A minibinder for 3-dehydroquinate dehydratase

A phenylalanine stands midway along the first strand of 3-dehydroquinate dehydratase from Verrucomicrobiota, sharing a face of that strand with a tryptophan. This enzyme, possibly represented here by a single domain, is the target of a 94-residue minibinder. All structures and binding outcomes below are computed predictions, and none comes from an assay.

Target sequence: MQWEFFQSNHEGALIDKIAALADAKFDGLVFNPGAFTHTSVALRDALAGAGLRTVEVHISNIYRREEFRHHSYTAAVSQAVITGLGFEGYHAAVRFLLKA

Starting binder: GATAPVDLGDEDNFYDENGNPKLKLAVIGADPNIFAVAYLKQKKDDVDLYLTAEYDEDADTATASIRDEDTDEVLESKTEDASGDADQEFVFDI

Predicted structure:
């Protein structure tokens, strides 16, 4: 099993990492884009181009928050979205990806 | 709070018949809370291993470790600067 963990505050670094994961033929991606979820067409395009089997995760229930958080640019290019389960959302995403 | 490692199962989930890594998975994000996923347990060669990740607010660092479940001994660790606009990257082959 190979694990890669990457955190960045920079949209361009996240875009570049997604492309690198695709080039390295990664089997799955658990992705929490933070606020970029609601703003980034660029991350959506990076995910679409990479073709990675992606589960989008949010710690809090984004639908209980501000109206501008209710839309995700990355959800449409993700296999699934998990929101509001705290850290268990990450573990559920990993278990899902391991089964395929 | 303290959570038990999530058991991912045995070697059949992680290695092919030739001993090569079966899967490559990434966890990425714009928020340090992605490191919570590192509390995962894997079994290799009859030893239970688990990953931990810790953020040290005083040092502004993030540390990811592979540990022996029975002894909590750190078998491998990597520490990255987590201050300001620093990026953190951890790669483990287990």
């Amino acid at each position: 099993m190979q694990w890669e963990f990457f955190q960045s505050n920079h949209e361009g670094a996240l875009i570049d990492k997604i492309a690198a994961l695709a080039d390295a033929k990664f089997d799955g991606l658990v992705f929490n884009p933070g606020a970029f979820t609601h703003t980034s067409v660029a991350l959506r395009d990076a995910l679409a181009g990479a073709g990675l089997r992606t589960v989008e995760v949010h710690i809090s229930n984004i639908y209980r928050r501000e109206e501008f958080r209710h839309h995700s640019y990355t959800a449409a290019v993700s296999q699934a979205v998990i929101t509001g389960l705290g850290f268990e959302g990450y573990h559920a995403a990993v278990r899902f990806l391991l089964k395929a | 709070g303290a959570t038990a490692p999530v058991d991912l199962g045995d070697e059949d989930n992680f290695y092919d018949e030739n001993g090569n890594p079966k899967l490559k998975l990434a966890v990425i994000g714009a928020d340090p809370n992605i490191f919570a996923v590192a509390y995962l347990k894997q079994k290799k060669d009859d030893v239970d291993l688990y990953l931990t990740a810790e953020y040290d607010e005083d040092a502004d660092t993030a540390t990811a470790s592979i540990r022996d479940e029975d002894t909590d001994e750190v078998l491998e660790s990597k520490t990255e600067d987590a201050s300001g606009d620093a990026d953190q990257e951890f790669v483990f082959d287990i």

In the starting model, binder residues 23 to 30 run between two target strands, pairing with Gln2 to Ser8 on one side and Asp27 to Asn32 on the other. The binder's last strand, residues 88 to 94, pairs with the other edge of the target's first strand. Each variant is made from the best design so far, called the reference, and compared with it.

The first variant, L23Q, N33S, I34L and A38W, is predicted to be helpful. In the binder's second strand, Ala38 has no lasting contact, whereas tryptophan reaches the target's Phe5, Tyr90, His91 and Val94. Covering this largely aromatic patch plausibly outweighs the packing lost at binder position 23 and the hydrogen bonds lost at 33, although no substitution is tested alone. This variant becomes the reference.

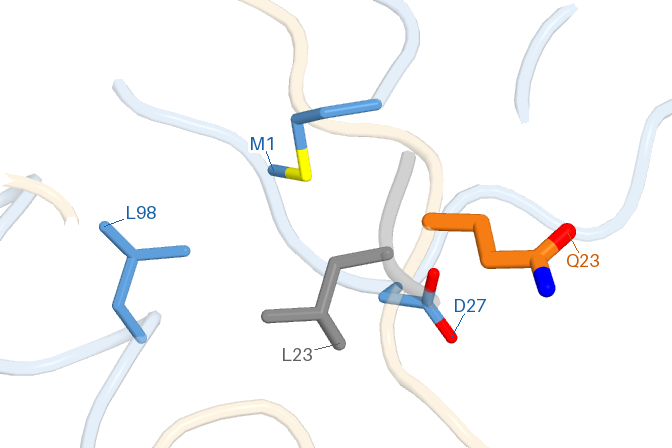
L23Q beside target Met1, Asp27 and Leu98, with the old side chain gray, the new one orange and target residues blue. Only one of the repeated predictions is pictured each time, with dashes for its possible hydrogen bonds; some don't hold up in repeat predictions, and the text doesn't count them.

Together, Q23V, G29T, L40Y and D87M are predicted to be harmful. Binder Thr29 keeps the backbone pairing of glycine but adds a branched side chain that finds no new partner. In a binder loop, Met87 gives up the aspartate's hydrogen bond to target Ser8, while binder Trp38 loses target His91 and Val94. Any of these may contribute, and the reference stands.

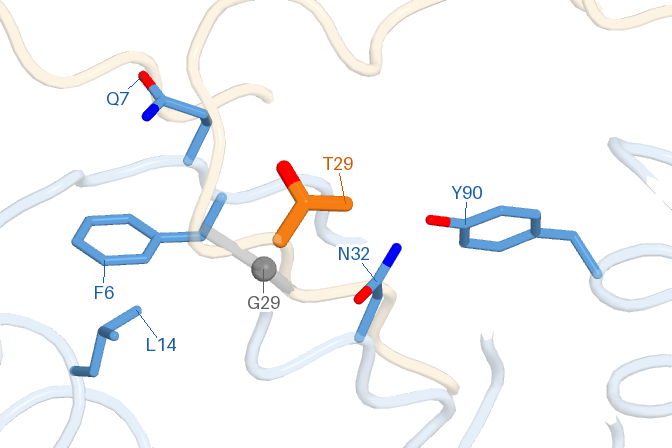
G29T among target Phe6, Gln7, Leu14, Asn32 and Tyr90.

The combination L8M, F14Y, F35V and I94Y is also predicted to be harmful and is set aside. Binder loop residues Met8 and Tyr14 gain contacts around target Leu98, but Val35 no longer reaches target Gln7 as phenylalanine does. The ring at 35 may be worth more than the added packing near the target's C-terminus.

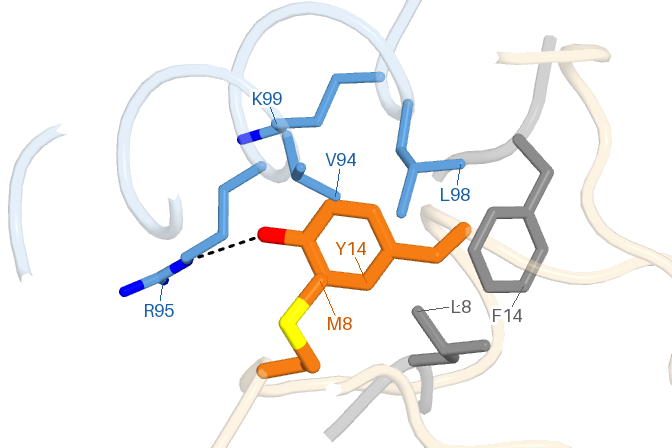
F14Y and L8M near target Val94, Arg95, Leu98 and Lys99, with the earlier binder laid onto the new pose.

With V6D, F14Y, A86G and D93E, the predicted effect is again harmful. Binder Tyr14 rests against target Leu98 and Lys99, and the other three positions make little or no contact before or after. The contacts do not explain the result, and none of the substitutions is kept.

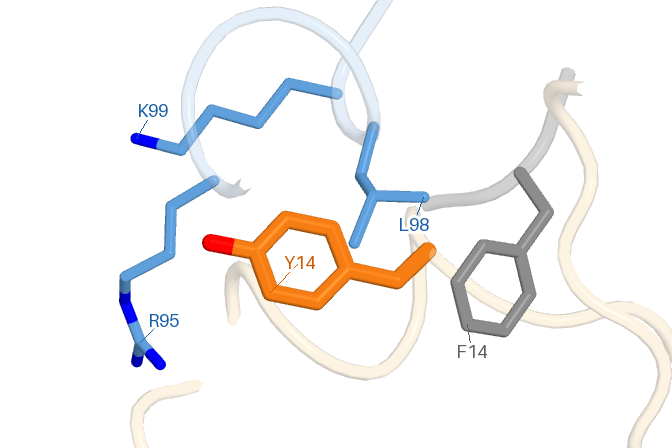
F14Y beside target Arg95, Leu98 and Lys99.

The set D31S, A53I, V91T and D93N is predicted to be helpful. Ile53, in the binder's fourth strand, reaches target Phe5, which alanine does not. In the last strand, Thr91 offers target Glu4 a hydrogen bond where valine offers only nonpolar contact. Both changes suit their partners, and removing two aspartates at the fringe of the interface may also count. All four pass into the reference.

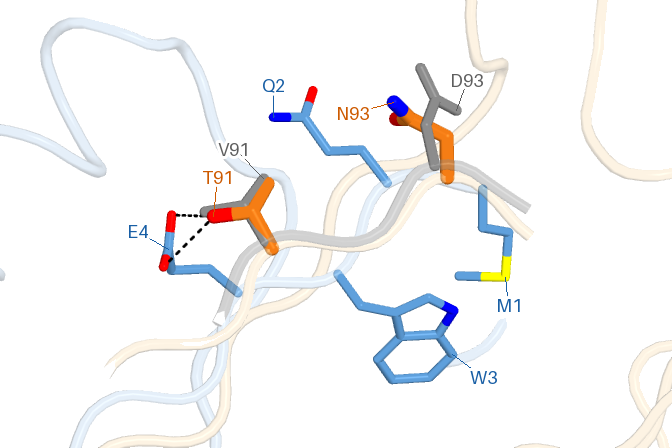
V91T and D93N alongside target Met1, Gln2, Trp3 and Glu4.

A variant bearing F14Y, A26L, F90I and F92L is predicted to be very harmful and is dropped. Binder Ile90 keeps its backbone bond to target Phe5 but loses the ring's packing against it, and binder Tyr14 only grazes target Met1. In the inserted first strand, Leu26 adds target Leu29 to the alanine's contacts, though this could reflect crowding rather than a better fit.

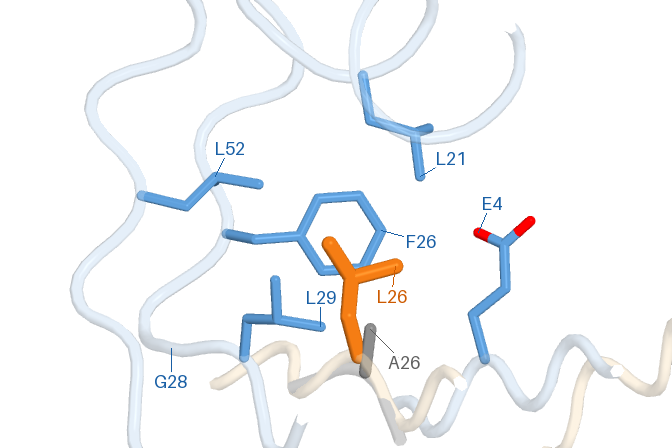
A26L among target Glu4, Leu21, Phe26 and Leu29.

The substitutions D85V, A86E, F90L and F92W are likewise predicted to be very harmful. In the reference, which is retained, binder Asp85 meets target His10, and binder Phe90 and Phe92 pair with target Phe5 and Trp3. The variant cannot be placed reliably on the target, so the damage cannot be traced to a particular contact.

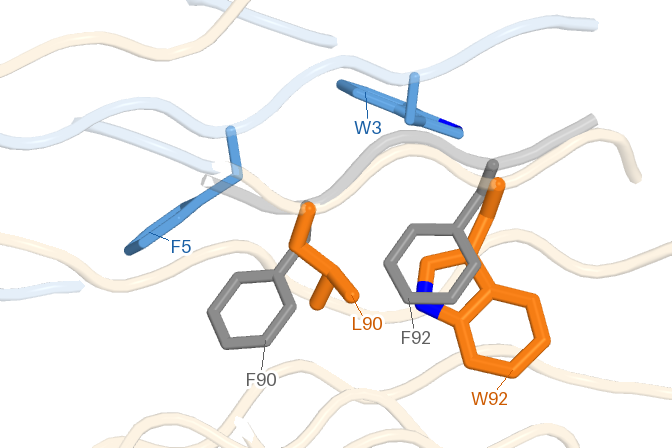
F90L and F92W with target Trp3 and Phe5.

For F14M, L25Q, F35Y and F90L, the predicted effect is very harmful, and the reference is unchanged. No dependable arrangement of the complex emerges. Binder Leu25 ordinarily lies among target Met1, Trp3, Leu97 and Leu98, a nonpolar setting ill suited to a glutamine amide. That is one likely cause, but F90L, shared with the preceding variant, is another.

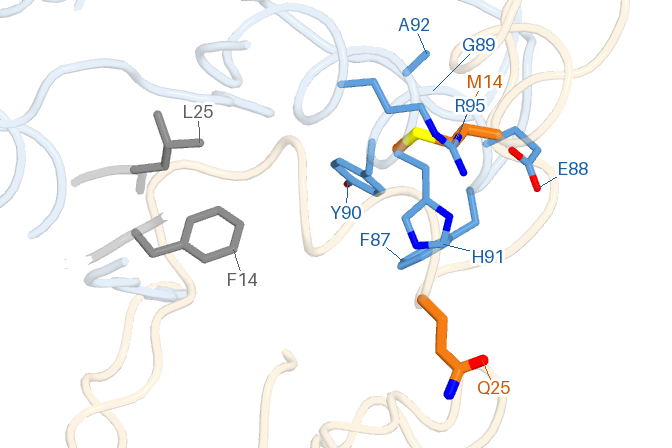
L25Q and F14M, with the variant laid onto the earlier pose and target Phe87, Tyr90, His91 and Arg95 among the residues drawn.

Combining Q23L, G29P, D87E and I94V is predicted to be harmful, and the set is discarded. Proline has no amide hydrogen, and binder Pro29 trades the glycine's backbone bonds to target Phe6 and Ser8 for contact with target Gln7 and Tyr90. Neighboring binder Ala30 loses its bond to target Asn32, suggesting that the strand frays. Binder Leu23 also forfeits the hydrogen bonds that glutamine makes to the backbone of target Leu97 and Lys99.

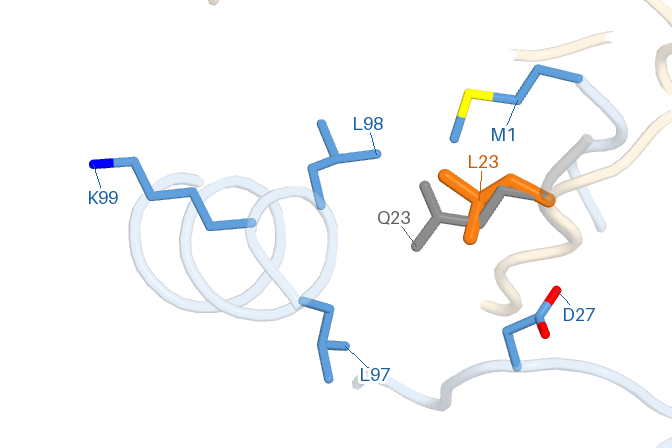
Q23L beside target Met1, Asp27, Leu97, Leu98 and Lys99.

The variant with T3M, V27S, I28S and Q88M is predicted to be very harmful. In the reference, binder Val27 lies against target Phe5 and Val30, while binder Ile28 nestles among target side chains including Phe6, Leu21, Leu29 and Phe31. Neither serine holds a stable contact, and the binder sits differently on the target. The inserted strand probably needs nonpolar anchors on both faces. The reference stands.

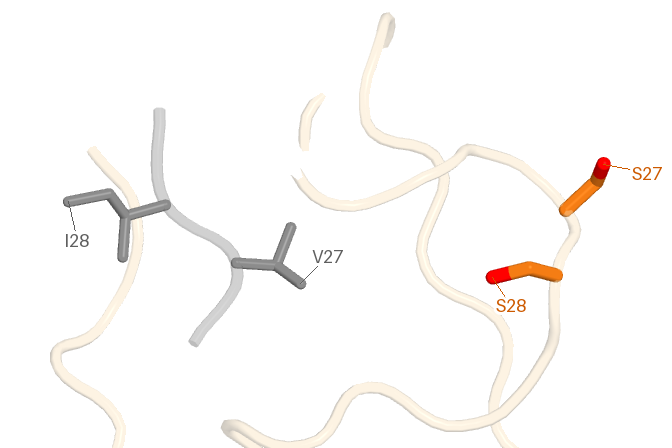
I28S and V27S, with the earlier binder laid onto the new pose and no target residue near enough to draw.

The set F35Y, A36G and Q42M is predicted to be very helpful. In a binder loop, Tyr35 forms a hydrogen bond to target Gln7, which phenylalanine merely leans against. Binder Gly36 largely gives up contact with target Phe87, and binder Met42 just brushes target Trp3. Nearby, the backbones of binder Ser31 and Ser33 gain bonds to target Ser8 and Gln7, respectively. The hydroxyl and the flexible glycine may together let this loop settle, and all three substitutions enter the reference.

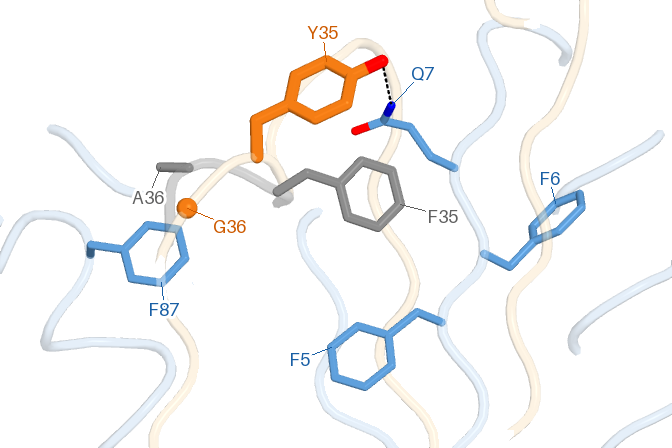
F35Y and A36G near target Phe5, Phe6, Gln7 and Phe87.

Taken together, P21G, V27I and N93H are predicted to be harmless, leaving the variant about level with the reference, which is kept. Binder Ile27 preserves the valine's pairing and packing and also reaches target Trp3 and Val94, while binder His93 meets target Gln2. Losses elsewhere, such as the hold of binder Gln23 on target Lys99, may offset these gains.

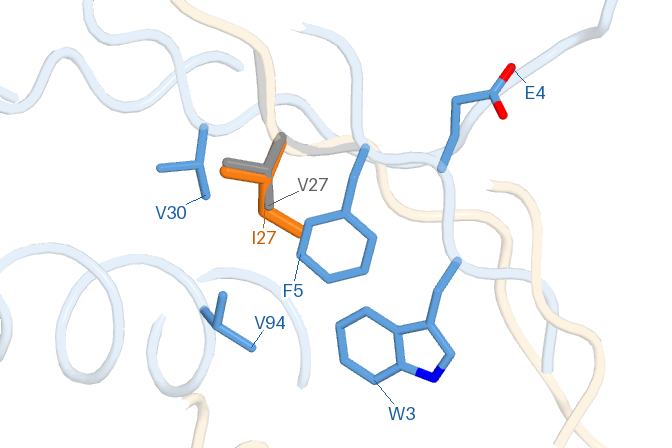
V27I among target Trp3, Glu4, Phe5, Val30 and Val94.

Introducing L25V, S31D, S33D and N93D is predicted to be very harmful. The shorter binder Val25 still touches target Met1 and Trp3 but falls short of target Leu97 and Leu98. With aspartates at 31 and 33, the binder loop loses its hydrogen bonds to target Gln7, Ser8 and Tyr90. Either an underfilled pocket or a disturbed loop could be responsible, and the variant is not adopted.

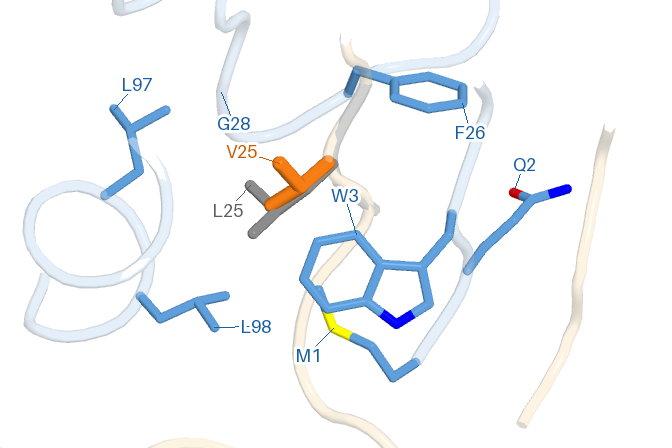
L25V among target Met1, Trp3, Leu97 and Leu98.

A26L returns with T91I and F92W in a variant that is predicted to be very harmful and goes no further. Binder Leu26 again reaches target Leu29, binder Ile91 cannot make the threonine's hydrogen bond to target Glu4, and binder Trp92 adds no contact. Crowding at 26 fits both variants carrying leucine there, but both also replace binder Phe92, so the cause remains open.

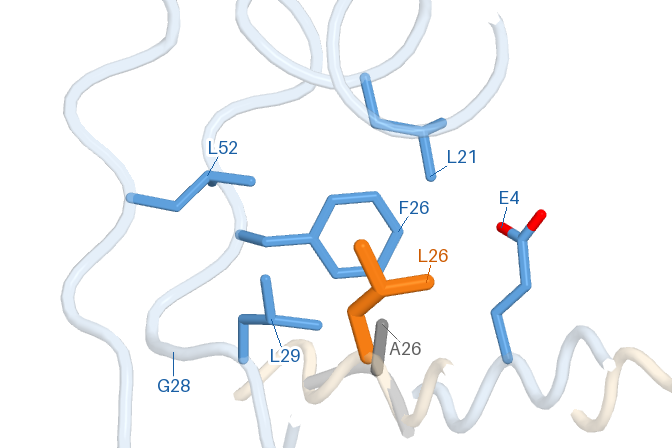
A26L with target Glu4, Leu21, Phe26, Leu29 and Leu52.

With Q23I, A26S, Y35R and F90Y, the predicted effect is again very harmful, and the reference holds. Binder Ile23 loses the glutamine's bonds to the target's C-terminal backbone, and binder Arg35 loses the tyrosine's bond to target Gln7. Binder Ser26 gains a bond to the backbone of target Glu4 but brings a hydroxyl near nonpolar target Leu21 and Phe26. Binder Tyr90 keeps the phenylalanine's contacts, making it a less likely cause.

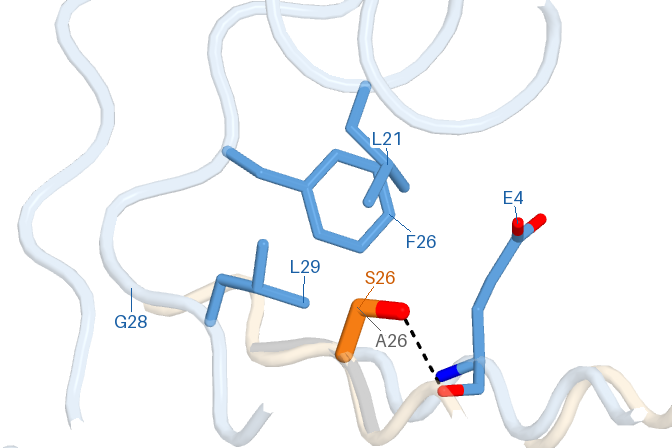
A26S among target Glu4, Leu21, Phe26, Gly28 and Leu29.

The combination L34M, L51P, E89Y and I94M is predicted to be very harmful and is set aside. Its placement on the target is too uncertain for contacts to be read. In the reference, binder Leu51 touches target Phe5 and binder Glu89 forms a salt bridge with target Lys17. Proline may disrupt the binder's fourth strand, and tyrosine cannot supply the charge.

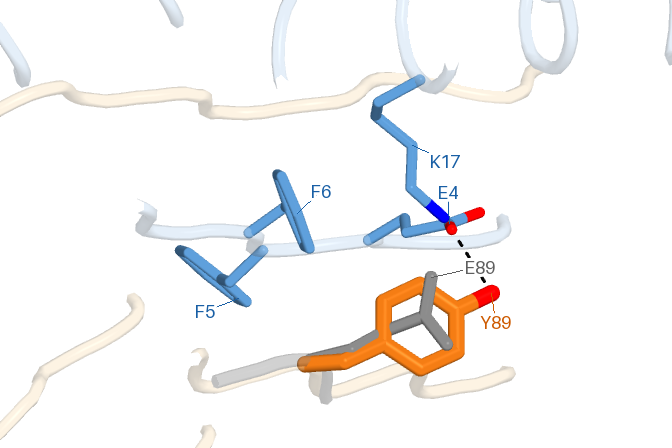
E89Y with target Glu4, Phe5, Phe6 and Lys17.

The substitutions I28M, V37Y and F90W are predicted to be harmless, though they do not displace the reference. Binder Met28 occupies much the same pocket as isoleucine, exchanging target Leu21 for Leu14 and Ile18. Binder Tyr37 keeps a backbone bond to target His91, and binder Trp90 still lies against target Phe5. These positions appear to tolerate changes that preserve their interactions.

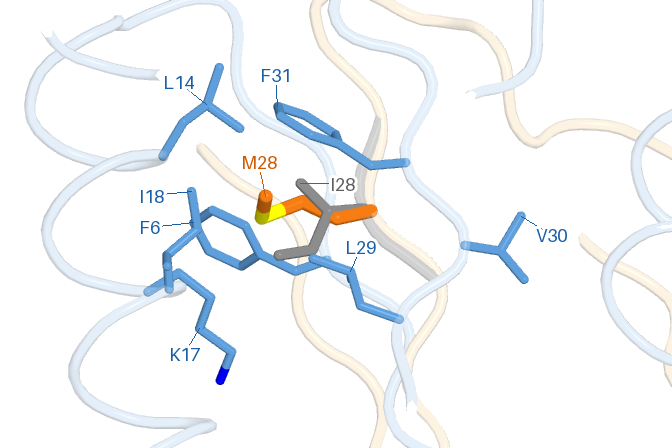
I28M among target Phe6, Leu14, Lys17, Ile18, Leu29 and Phe31.

The best design overall carries L23Q, D31S, N33S, I34L, F35Y, A36G, A38W, Q42M, A53I, V91T and D93N. It is predicted to be far better than the starting binder, and its interface is modelled with confidence.

Final binder: GATAPVDLGDEDNFYDENGNPKQKLAVIGASPSLYGVWYLKMKKDDVDLYLTIEYDEDADTATASIRDEDTDEVLESKTEDASGDADQEFTFNI

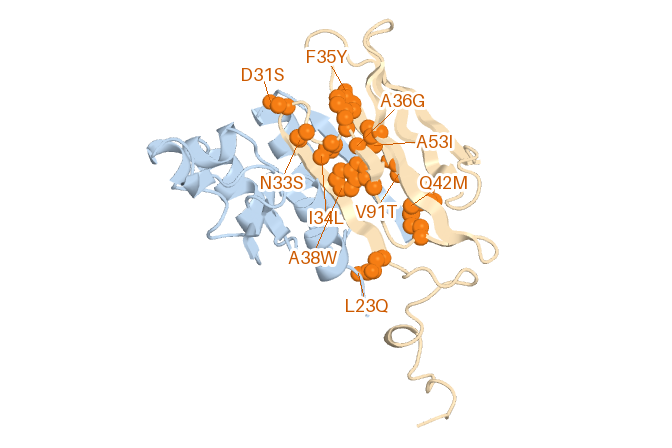
The whole final complex, with the target pale blue, the binder pale orange and side chains that differ from the start as orange spheres.

The predictions favor a binder that completes the target's sheet, with positions 23 to 30 carrying the core of the interface. Along this binder strand they favor glutamine at 23 for hydrogen bonding, leucine at 25, a small alanine at 26, nonpolar side chains at 27 (valine or isoleucine) and 28 (isoleucine or methionine), and glycine at 29. Target Phe5 is best surrounded by aromatic and aliphatic groups, here binder Trp38, Leu40, Leu51, Ile53 and a ring at 90. Around target Gln7 and Ser8, the preference is for an uncharged, hydrogen-bonding binder loop with Ser31, Ser33, Tyr35 and Gly36. In and just before the binder's last strand, Asp87, Glu89 and Thr91 complement target Ser8, Lys17 and Glu4, and binder Phe92 is best retained.

The predictions disfavor polar or shortened side chains at binder positions 25, 27 and 28, added bulk at 26 or 29, aspartates at 31 and 33, aliphatic residues at 90, and proline within strands. Because every substitution is tested alongside others, these preferences remain inferences from groups of changes.